The target is a DUF4365 domain-containing protein from Pseudomonadota. Its binding site is built from several β-strands and the loops around them, and it offers backbone hydrogen bonds, aromatic side chains and positively charged lysines.

Target sequence: MAIALSTLNRESELSYAYLHAIASHAGVNCKISNRHDDNAGIDAILTGWEPFPNGGALTEVDIKVQLKATVKVPFDDGESLSYFLSGTQQYDALRRETHASPRILAVLFLPPNAEDWLEHSEEQLVLRKCAYWVSLRGAPATNNTAGVTVKIPKKQTFDGVGLMHLMASISRREIPAYPSLTDRVSHDA

Starting design, a minibinder of 65 residues: ESLIEKIIKAIEYLESSEDKEYEPEVQKPIKDINGKEKFLNYDLKKRNGKLEIEVFVSDVVDASQ

Modelled complex:
């Protein structure tokens, strides 16, 4: 007997839909990972091509995305949202500095009630609420066995303008990394 | 609202549900004995008609710094 998708599977599928919608609107290709990429902890690969705003020498840019969805209400301290990233292997893969292509974590925060996830009318389709991204490249190791809680900057919304800015930076060989105090100050530059 | 009160609300919610994971606000900042920031976490879910809870403390990686 066929069984409808579980709530957790529906959450995950909606995070891919979010990624596809943002990438497509920005003119960025979104490829869902095959089995080999899944073994490496990659859920999707985003590919962009020149022109990039204030772009650099690279004419084609890949971003590898670890994609998560949650209905859990994050702790919001005004500047960041909390997300528990389970498993030390995922954290270690995201923090490595030895990958040729940048890797980011993207988390879609869904409302707790499934009825609020999607709103449709003849005028619009609304997927609630927002996804946020972070680079953990260069983040410190952990001895915790279950995973780590990541505080994700609220200013790093996963949207088309931000995606193009990120790809432009990568095209200049500026790889997104775990932030430092210097990086936070230079954000306005 | 205390952690115990949040757990009680989550149990009441799960009593009316089929097998699933309850996903309320489950992360709270705390400090360890040395003053280092940690998060208190819990997962509460109903599997095969049985209520399961996991409570744990996690390290923090603050990407907003």
């Amino acid at each position: 007997m066929a069984i409808a998708l579980s709530t957790l599977n529906r959450e995950s599928e909606l995070s891919y839909a979010y990624l596809h919608a943002i990438a497509s609107h920005a003119g960025v290709n979104c490829k869902i990972s095959n089995r080999h990429d899944d073994n490496a902890g990659i859920d999707a690969i985003l590919t962009g091509w020149e022109p990039f705003p204030n772009g650099g020498a690279l004419t084609e840019v890949d971003i590898k995305v670890q994609l998560k969805a949650t209905v859990k209400v994050p702790f919001d301290d005004g500047e960041s949202l909390s997300y528990f990233l389970s498993g030390t292997q995922q954290y270690d893969a995201l923090r490595r500095e030895t990958h040729a292509s940048p890797r980011i974590l993207a988390v879609l925060f869904l409302p707790p009630n499934a009825e609020d996830w999607l709103e449709h009318s003849e005028e619009q389709l609304v997927l609630r609420k927002c996804a946020y991204w972070v680079s953990l490249r260069g983040a410190p190791a952990t001895n915790n066995t279950a995973g780590v809680t990541v505080k994700i900057p609220k200013k790093q919304t996963f949207d088309g303008v931000g995606l193009m800015h990120l790809m432009a930076s990568i095209s200049r060989r500026e790889i997104p990394a775990y932030p430092s105090l210097t990086d936070r100050v230079s954000h306005d530059a | 609202e205390s952690l115990i009160e949040k757990i009680i609300k989550a149990i009441e919610y799960l009593e009316s549900s089929e097998d699933k994971e309850y996903e309320p606000e489950v992360q709270k900042p705390i400090k360890d004995i040395n003053g280092k920031e940690k998060f208190l976490n819990y997962d509460l879910k109903k599997r095969n008609g049985k209520l399961e809870i996991e409570v744990f403390v996690s390290d923090v990686v603050d990407a907003s710094q």

At the start, binder residues D59, V61 and A63, in and around the fourth strand, form backbone hydrogen bonds with target T149 and K151. Binder F39 and P29 lie against target F75, while binder F56 and S58 meet target F84.

Each trial makes one or more mutations in the template, which is the best design so far. Mutations always refer to binder residues. All structures and binding effects here come from computation, not measurement.

## Trial 1: Q27G

The Q27G variant is predicted to bind about as well as the template. Q27, on the binder's first strand, rests against target S82 and hydrogen-bonds to it, whereas glycine only grazes target F75. The S82 contact therefore seems to contribute little in this design. The template keeps Q27.

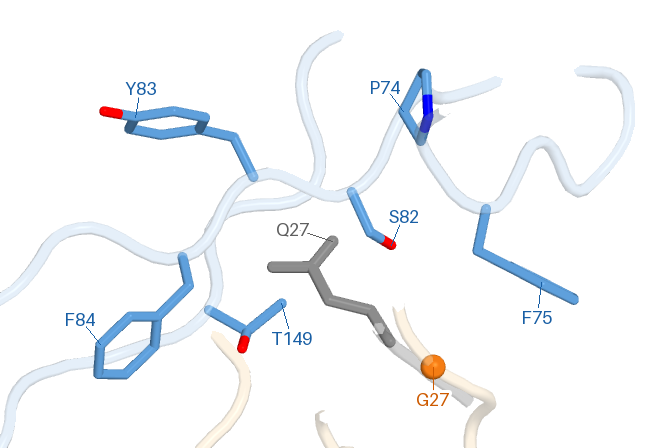
Q27G, with the old side chain in gray, the new residue in orange and target residues, including F75, S82 and T149, in blue. Dashes in these pictures mark polar contacts in a single prediction; a bond that most other predictions lack is treated as absent in the text.

## Trial 2: E25L

Set against the template, the E25L variant has far inferior predicted binding. E25, also on the first strand, makes only glancing contact with target V73. With leucine there, the binder cannot be placed reliably on the target. So faint an original contact does not explain so large a drop. The template is unchanged.

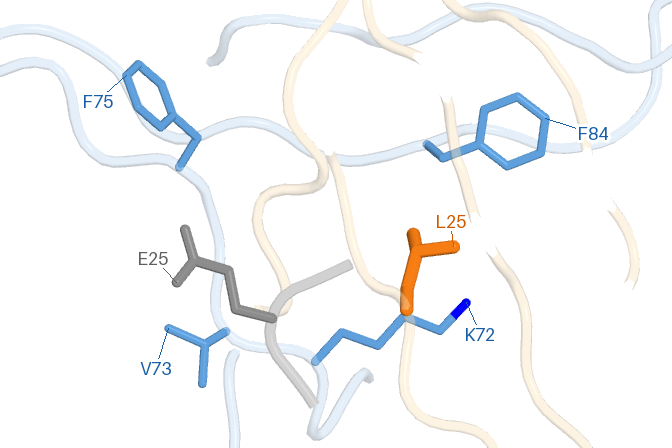
E25L, with the variant laid onto the earlier design's pose near target K72, V73, F75 and F84.

## Trial 3: E23D, E25L and Q27L

With E23D, E25L and Q27L, binding is expected to be looser than the template's. Of these first-strand residues, E23 skims target V71 and K72, E25 skims target V73, and Q27 hydrogen-bonds to target S82. A leucine side chain cannot make that bond, but the variant has no dependable bound structure, and the mutations' effects cannot be separated. The variant is set aside.

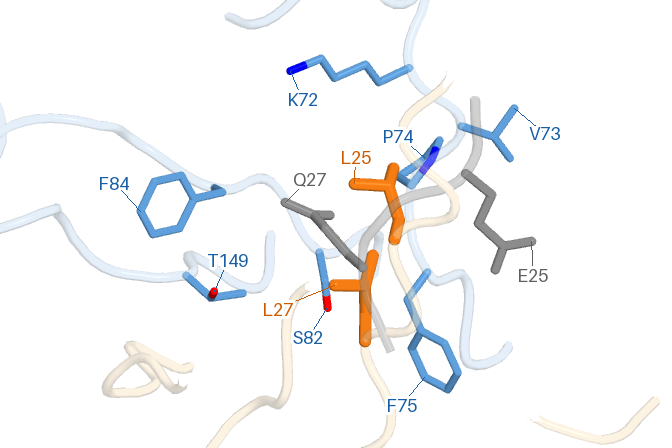
Q27L and E25L, with target residues including K72, V73, S82 and F84.

## Trial 4: K6R, P24Q and K28W

The combination of K6R, P24Q and K28W has a favorable computed effect on binding. K6 on the binder's helix and K28 on its first strand have no lasting contact with the target. In their place, R6 brushes target P74 and F75, and W28 lays its ring against F75. Where P24 only grazes target K72, Q24 rests against it and hydrogen-bonds to the backbone of target V71.

Elsewhere, binder Y22 gains contacts with target T7, L8 and E11, while binder D43 loses its salt bridge to target K72 and binder A63 leaves target Y178. Both the aromatic contact and the glutamine's hydrogen bond plausibly help, though neither is tested alone. All three mutations enter the template.

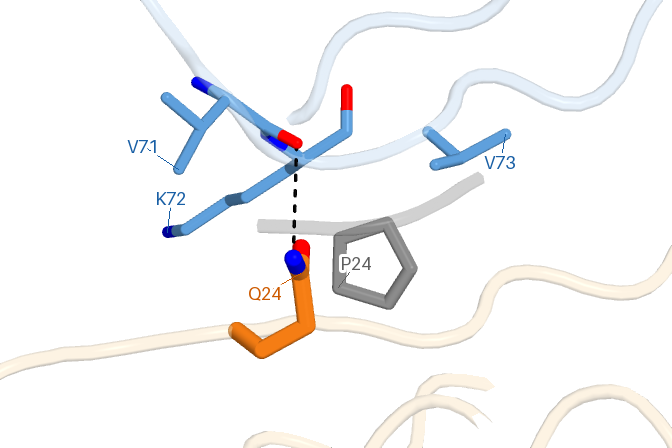
P24Q, with the old binder laid onto the new pose beside target V71, K72 and V73.

## Trial 5: D62Y

By prediction, the D62Y variant should bind more tightly than the template. D62, on the fourth strand, lies against target K151 and forms a salt bridge with it. Tyrosine gives this up for light contact with target P140, Y178 and R184.

The backbone of binder V61 gains a hydrogen bond to target Y178. Binder Y22 also replaces binder Y13 as the hydrogen-bond partner of the target P112 backbone, and it no longer rests on target T7 and L8. The benefit may come from these wider adjustments, since the tyrosine's own contacts hardly explain it. Y62 is carried forward.

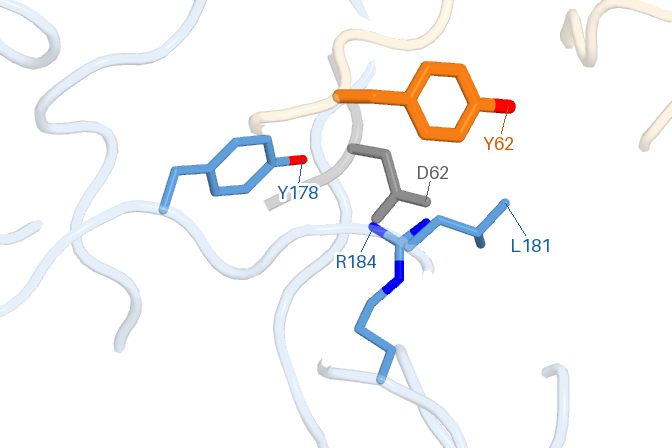
D62Y, with the old binder laid onto the new pose near target Y178, L181 and R184.

## Trial 6: E23R

The E23R variant's modelled binding is far inferior to the template's. In the current template, first-strand E23 forms a salt bridge with target K72. Arginine instead puts a positive charge near that lysine, probably turning attraction into repulsion. Binder Q24 also loses its contact with K72 and its hydrogen bond to the target V73 backbone. New hydrogen bonds from binder R6 and Y13 to the target backbone evidently do not compensate, and E23 stays.

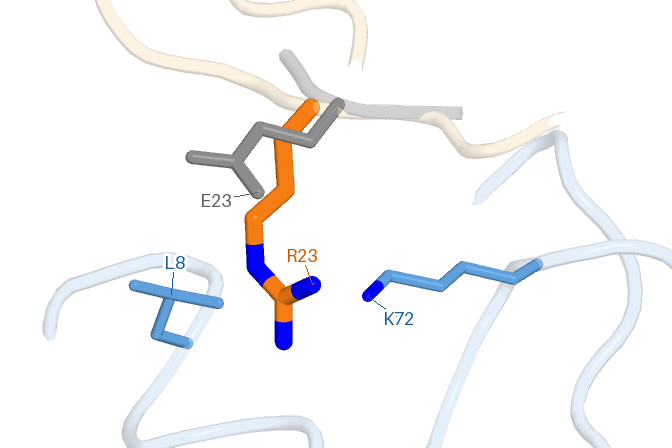
E23R, with target L8 and K72.

## Trial 7: S16R and Q24L

The S16R and Q24L variant is expected to bind much more loosely than the template. S16, on the helix, hydrogen-bonds to target N113. Q24 bonds to the backbone of target V71 and V73 while lying against K72. No trustworthy placement emerges for the variant. Leucine lacks the amide those bonds require, and arginine may be too large for the serine's place, so either mutation could be responsible. Neither is kept.

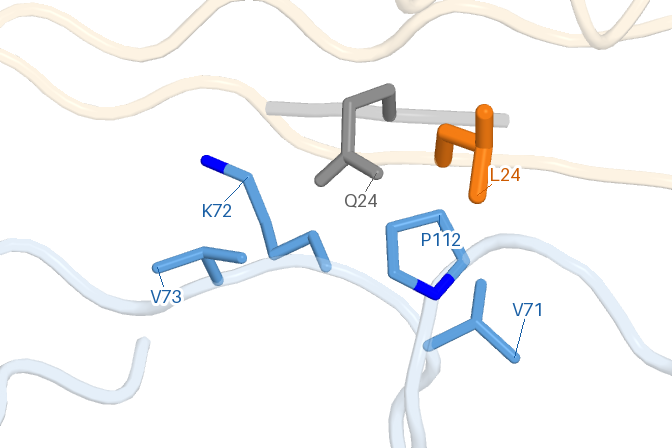
Q24L, with target V71, K72, V73 and P112.

## Trial 8: E25L

On the current template, E25L has a favorable predicted effect on binding. E25 here touches target K72 and forms a salt bridge with it. Leucine loses the charge pairing but stays against K72 and also reaches target F84, so its nonpolar surface may suit the lysine's carbon chain and the aromatic ring. Binder E23 settles against K72 too, and binder R6 gains hydrogen bonds to the backbone of target V73 and P74, although binder V61 loses its bond to target Y178.

The same mutation ranks far worse in trial 2. The template has since changed at positions 6, 24, 28 and 62, which may position the first strand so that leucine becomes useful. A mutation's value depends on its background, and this time L25 joins the template.

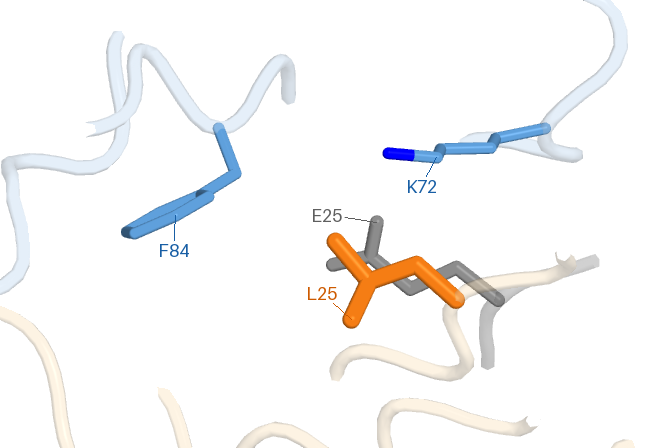
E25L, with target K72 and F84.

## Trial 9: F39Q, D59N and S64I

The F39Q, D59N and S64I variant is predicted to bind far less tightly than the template. F39, on the second strand, fits against target F75, S82, T149 and K151. Loop residue D59 hydrogen-bonds to target T142 and pairs its backbone with that of target T149. S64, near the binder's end, only skims target residues such as P153 and P179.

The variant's bound position is uncertain. Replacing a well-surrounded aromatic ring with a polar amide is a plausible cause, but the other mutations may share the blame. The template is unchanged.

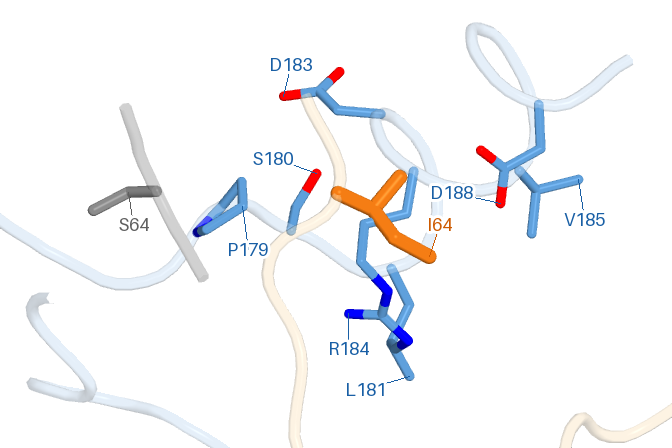
S64I, with the variant laid onto the earlier design's pose near target residues including P179, L181 and R184.

## Trial 10: I4A

Compared with the template, the I4A variant has far inferior computed binding. Neither isoleucine nor alanine at this helix position has a sustained contact with the target, so direct contacts do not explain the result. Yet binder R6 loses its hydrogen bond to target V73, and binder Y22 loses its hold on target V71 and P112, with binder Y13 bonding to P112 instead. The larger side chain may support the binder's own fold. I4 is retained.

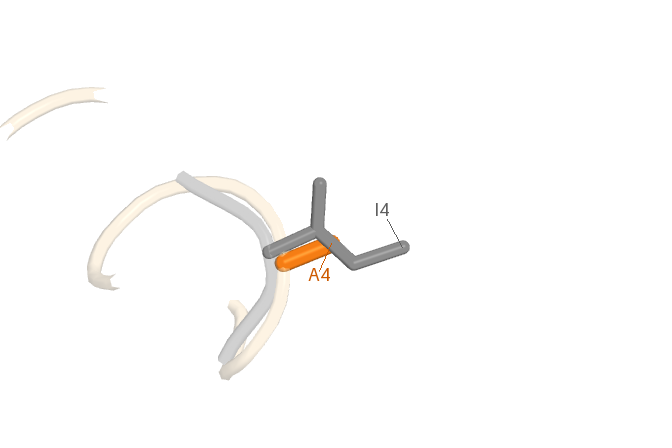
I4A, with no target residue close enough to be drawn.

## Trial 11: D43L and Y62D

With D43L and Y62D, binding is expected to be tighter than the template's. On the second strand, D43 by now has no regular target partner, and leucine only brushes target K72. Y62 rests against target K151 and R184. Returning to aspartate keeps the K151 contact, restores the salt bridge and adds a hydrogen bond from its backbone to target Y178. Binder A63 also settles against target P153 and Y178, while binder R6 loses its hydrogen bonds to the target backbone.

Since tyrosine outranks aspartate in trial 5, the restored salt bridge cannot simply take the credit. The gain may come from L43, the changed background or the pair together. Both mutations are carried forward.

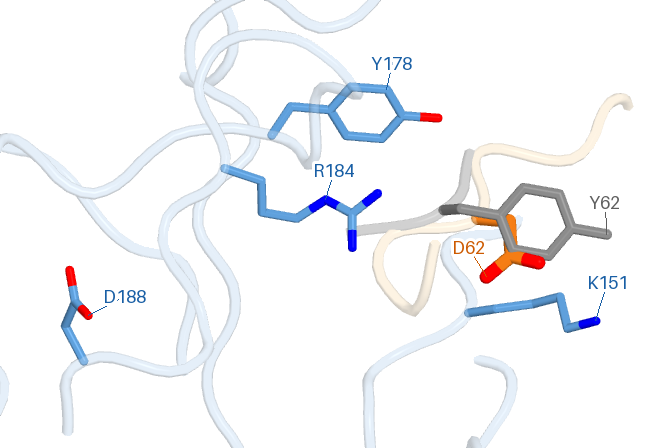
Y62D, with target K151, Y178, R184 and D188.

## Trial 12: R6K, E23S and K38V

Together, R6K, E23S and K38V have an unfavorable modelled effect on binding. R6 lies against target F75, a contact that lysine does not maintain. Serine at position 23 just reaches target K72 and cannot replace the glutamate's salt bridge. Position 38, on the second strand, has no persistent target contact in either form. A cost from losing the salt bridge would agree with trial 6, though it is not isolated here. None of these mutations is kept.

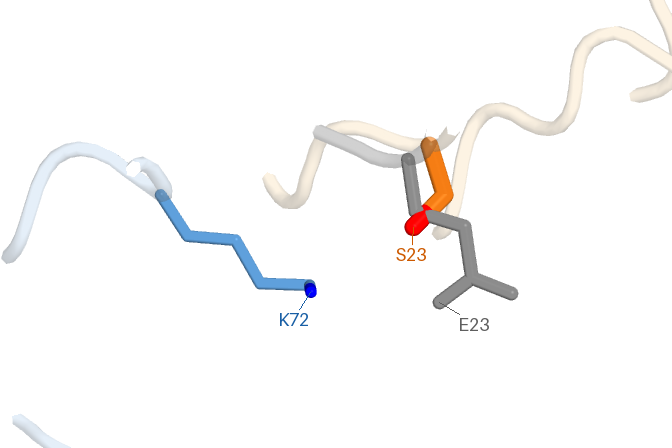
E23S, with target K72.

## Trial 13: Y22G

The Y22G variant should, by computation, bind less tightly than the template. First-strand Y22 rests on target V71 and hydrogen-bonds to the backbone of target P112. Glycine does neither, and its flexibility may also loosen the strand. Binder Y13 picks up the P112 bond, but binder D19 loses target T7 and binder Q24 slips off target K72. The template keeps Y22.

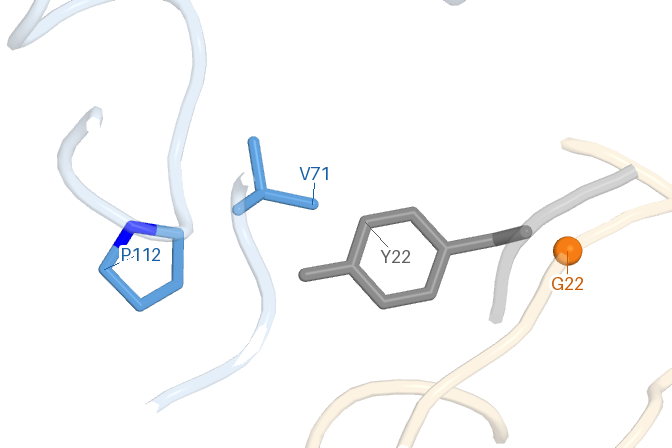
Y22G, with target V71 and P112.

## Trial 14: F39L and D62P

The F39L and D62P variant is far inferior to the template in predicted binding. It has no reliable bound structure, so only the old contacts offer clues. Leucine is nonpolar but may not fill the space that F39 occupies among target F75, S82, T149 and K151. Proline removes the charge that D62 offers K151, and it may distort a strand that pairs with the target backbone. Either could be costly, and both are set aside.

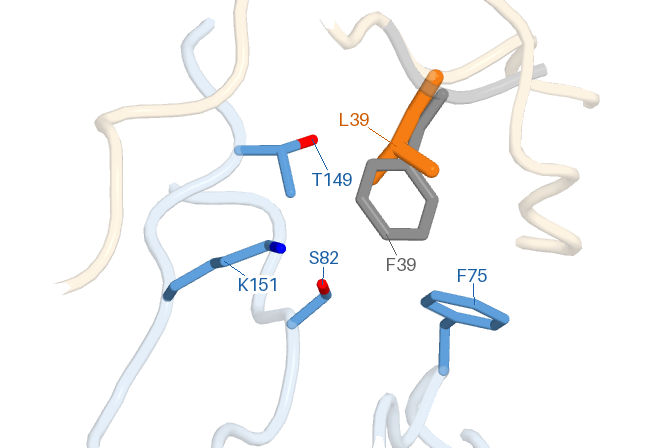
F39L, with target F75, S82, T149 and K151.

## Trial 15: E23P

The E23P variant is expected to be a much looser binder than the template. The salt bridge to target K72 gives way to a faint contact. The neighbors suffer too: binder Y22 loses its hydrogen bond to target P112, and binder Q24 loses its bond to target V71 and its contact with K72. Beyond removing the charge, proline probably disturbs the shape of the first strand. E23 remains.

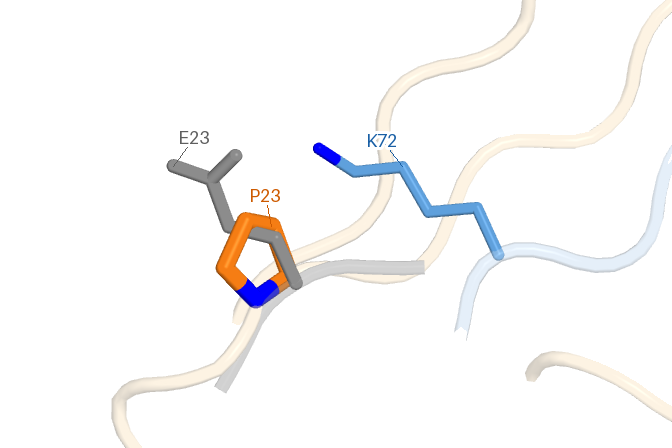
E23P, with target K72.

## Trial 16: P29S and D59E

The computed effect of P29S with D59E is strongly unfavorable for binding. At first-strand position 29, serine touches target F75 as proline does. At loop position 59, glutamate keeps the backbone pairing with target T149 but loses the hydrogen bond to target T142, perhaps because it is too long. Binder R6 also leaves F75, and binder Y22 shifts from target P112 toward T7, L8 and E11. Neither mutation is tested alone, and the template stays as it is.

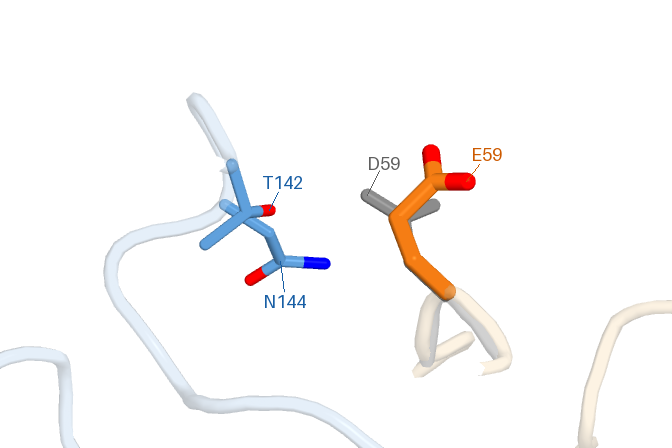
D59E, with target T142 and N144.

## The resulting design

The best design overall is the template from trial 11. It differs from the start by K6R, P24Q, E25L, K28W and D43L. It ranks far above the start in predicted binding, and its interface is modelled with confidence.

Final sequence: ESLIERIIKAIEYLESSEDKEYEQLVQWPIKDINGKEKFLNYLLKKRNGKLEIEVFVSDVVDASQ

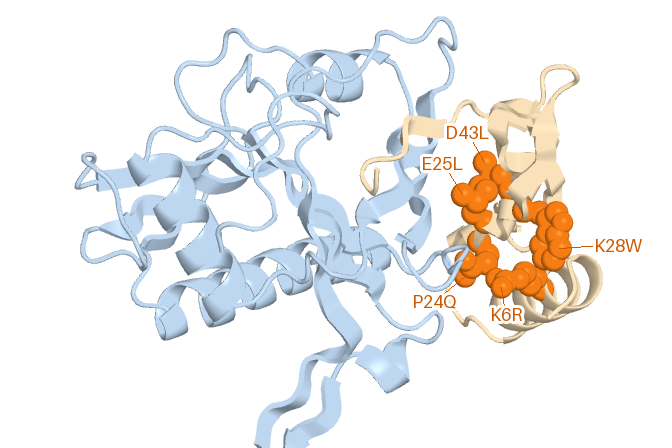
The whole final complex, with the target in pale blue, the binder in pale orange and the side chains that differ from the start as orange spheres.

## What this target wants from a binder

The predictions favor a binder that pairs its backbone with target T149 and K151 through positions 59, 61 and 63. Compact nonpolar side chains accompany this pairing, with binder V61 against target Y91, V148 and Y178, and binder A63 against target V134, P153 and Y178. The best design also covers target F75 with R6, W28, P29 and F39, and target F84 with F56 and S58. An aromatic ring at binder position 39 and aspartate at 59 look worth keeping, although both are changed only alongside other mutations.

Around target V71, K72 and V73, the predictions favor tyrosine at binder position 22, a negatively charged glutamate at 23 and a hydrogen-bonding glutamine at 24. Leucine at 25 is favored only in the later background. Binder position 27 tolerates glycine in the starting design, and position 62 can hold either tyrosine or an aspartate that joins binder E37 in pairing with target K151.

The predictions argue against a positive charge or proline at binder position 23, against removing the side chain of Y22, and against shrinking I4, which appears to matter even without a direct hold on the target.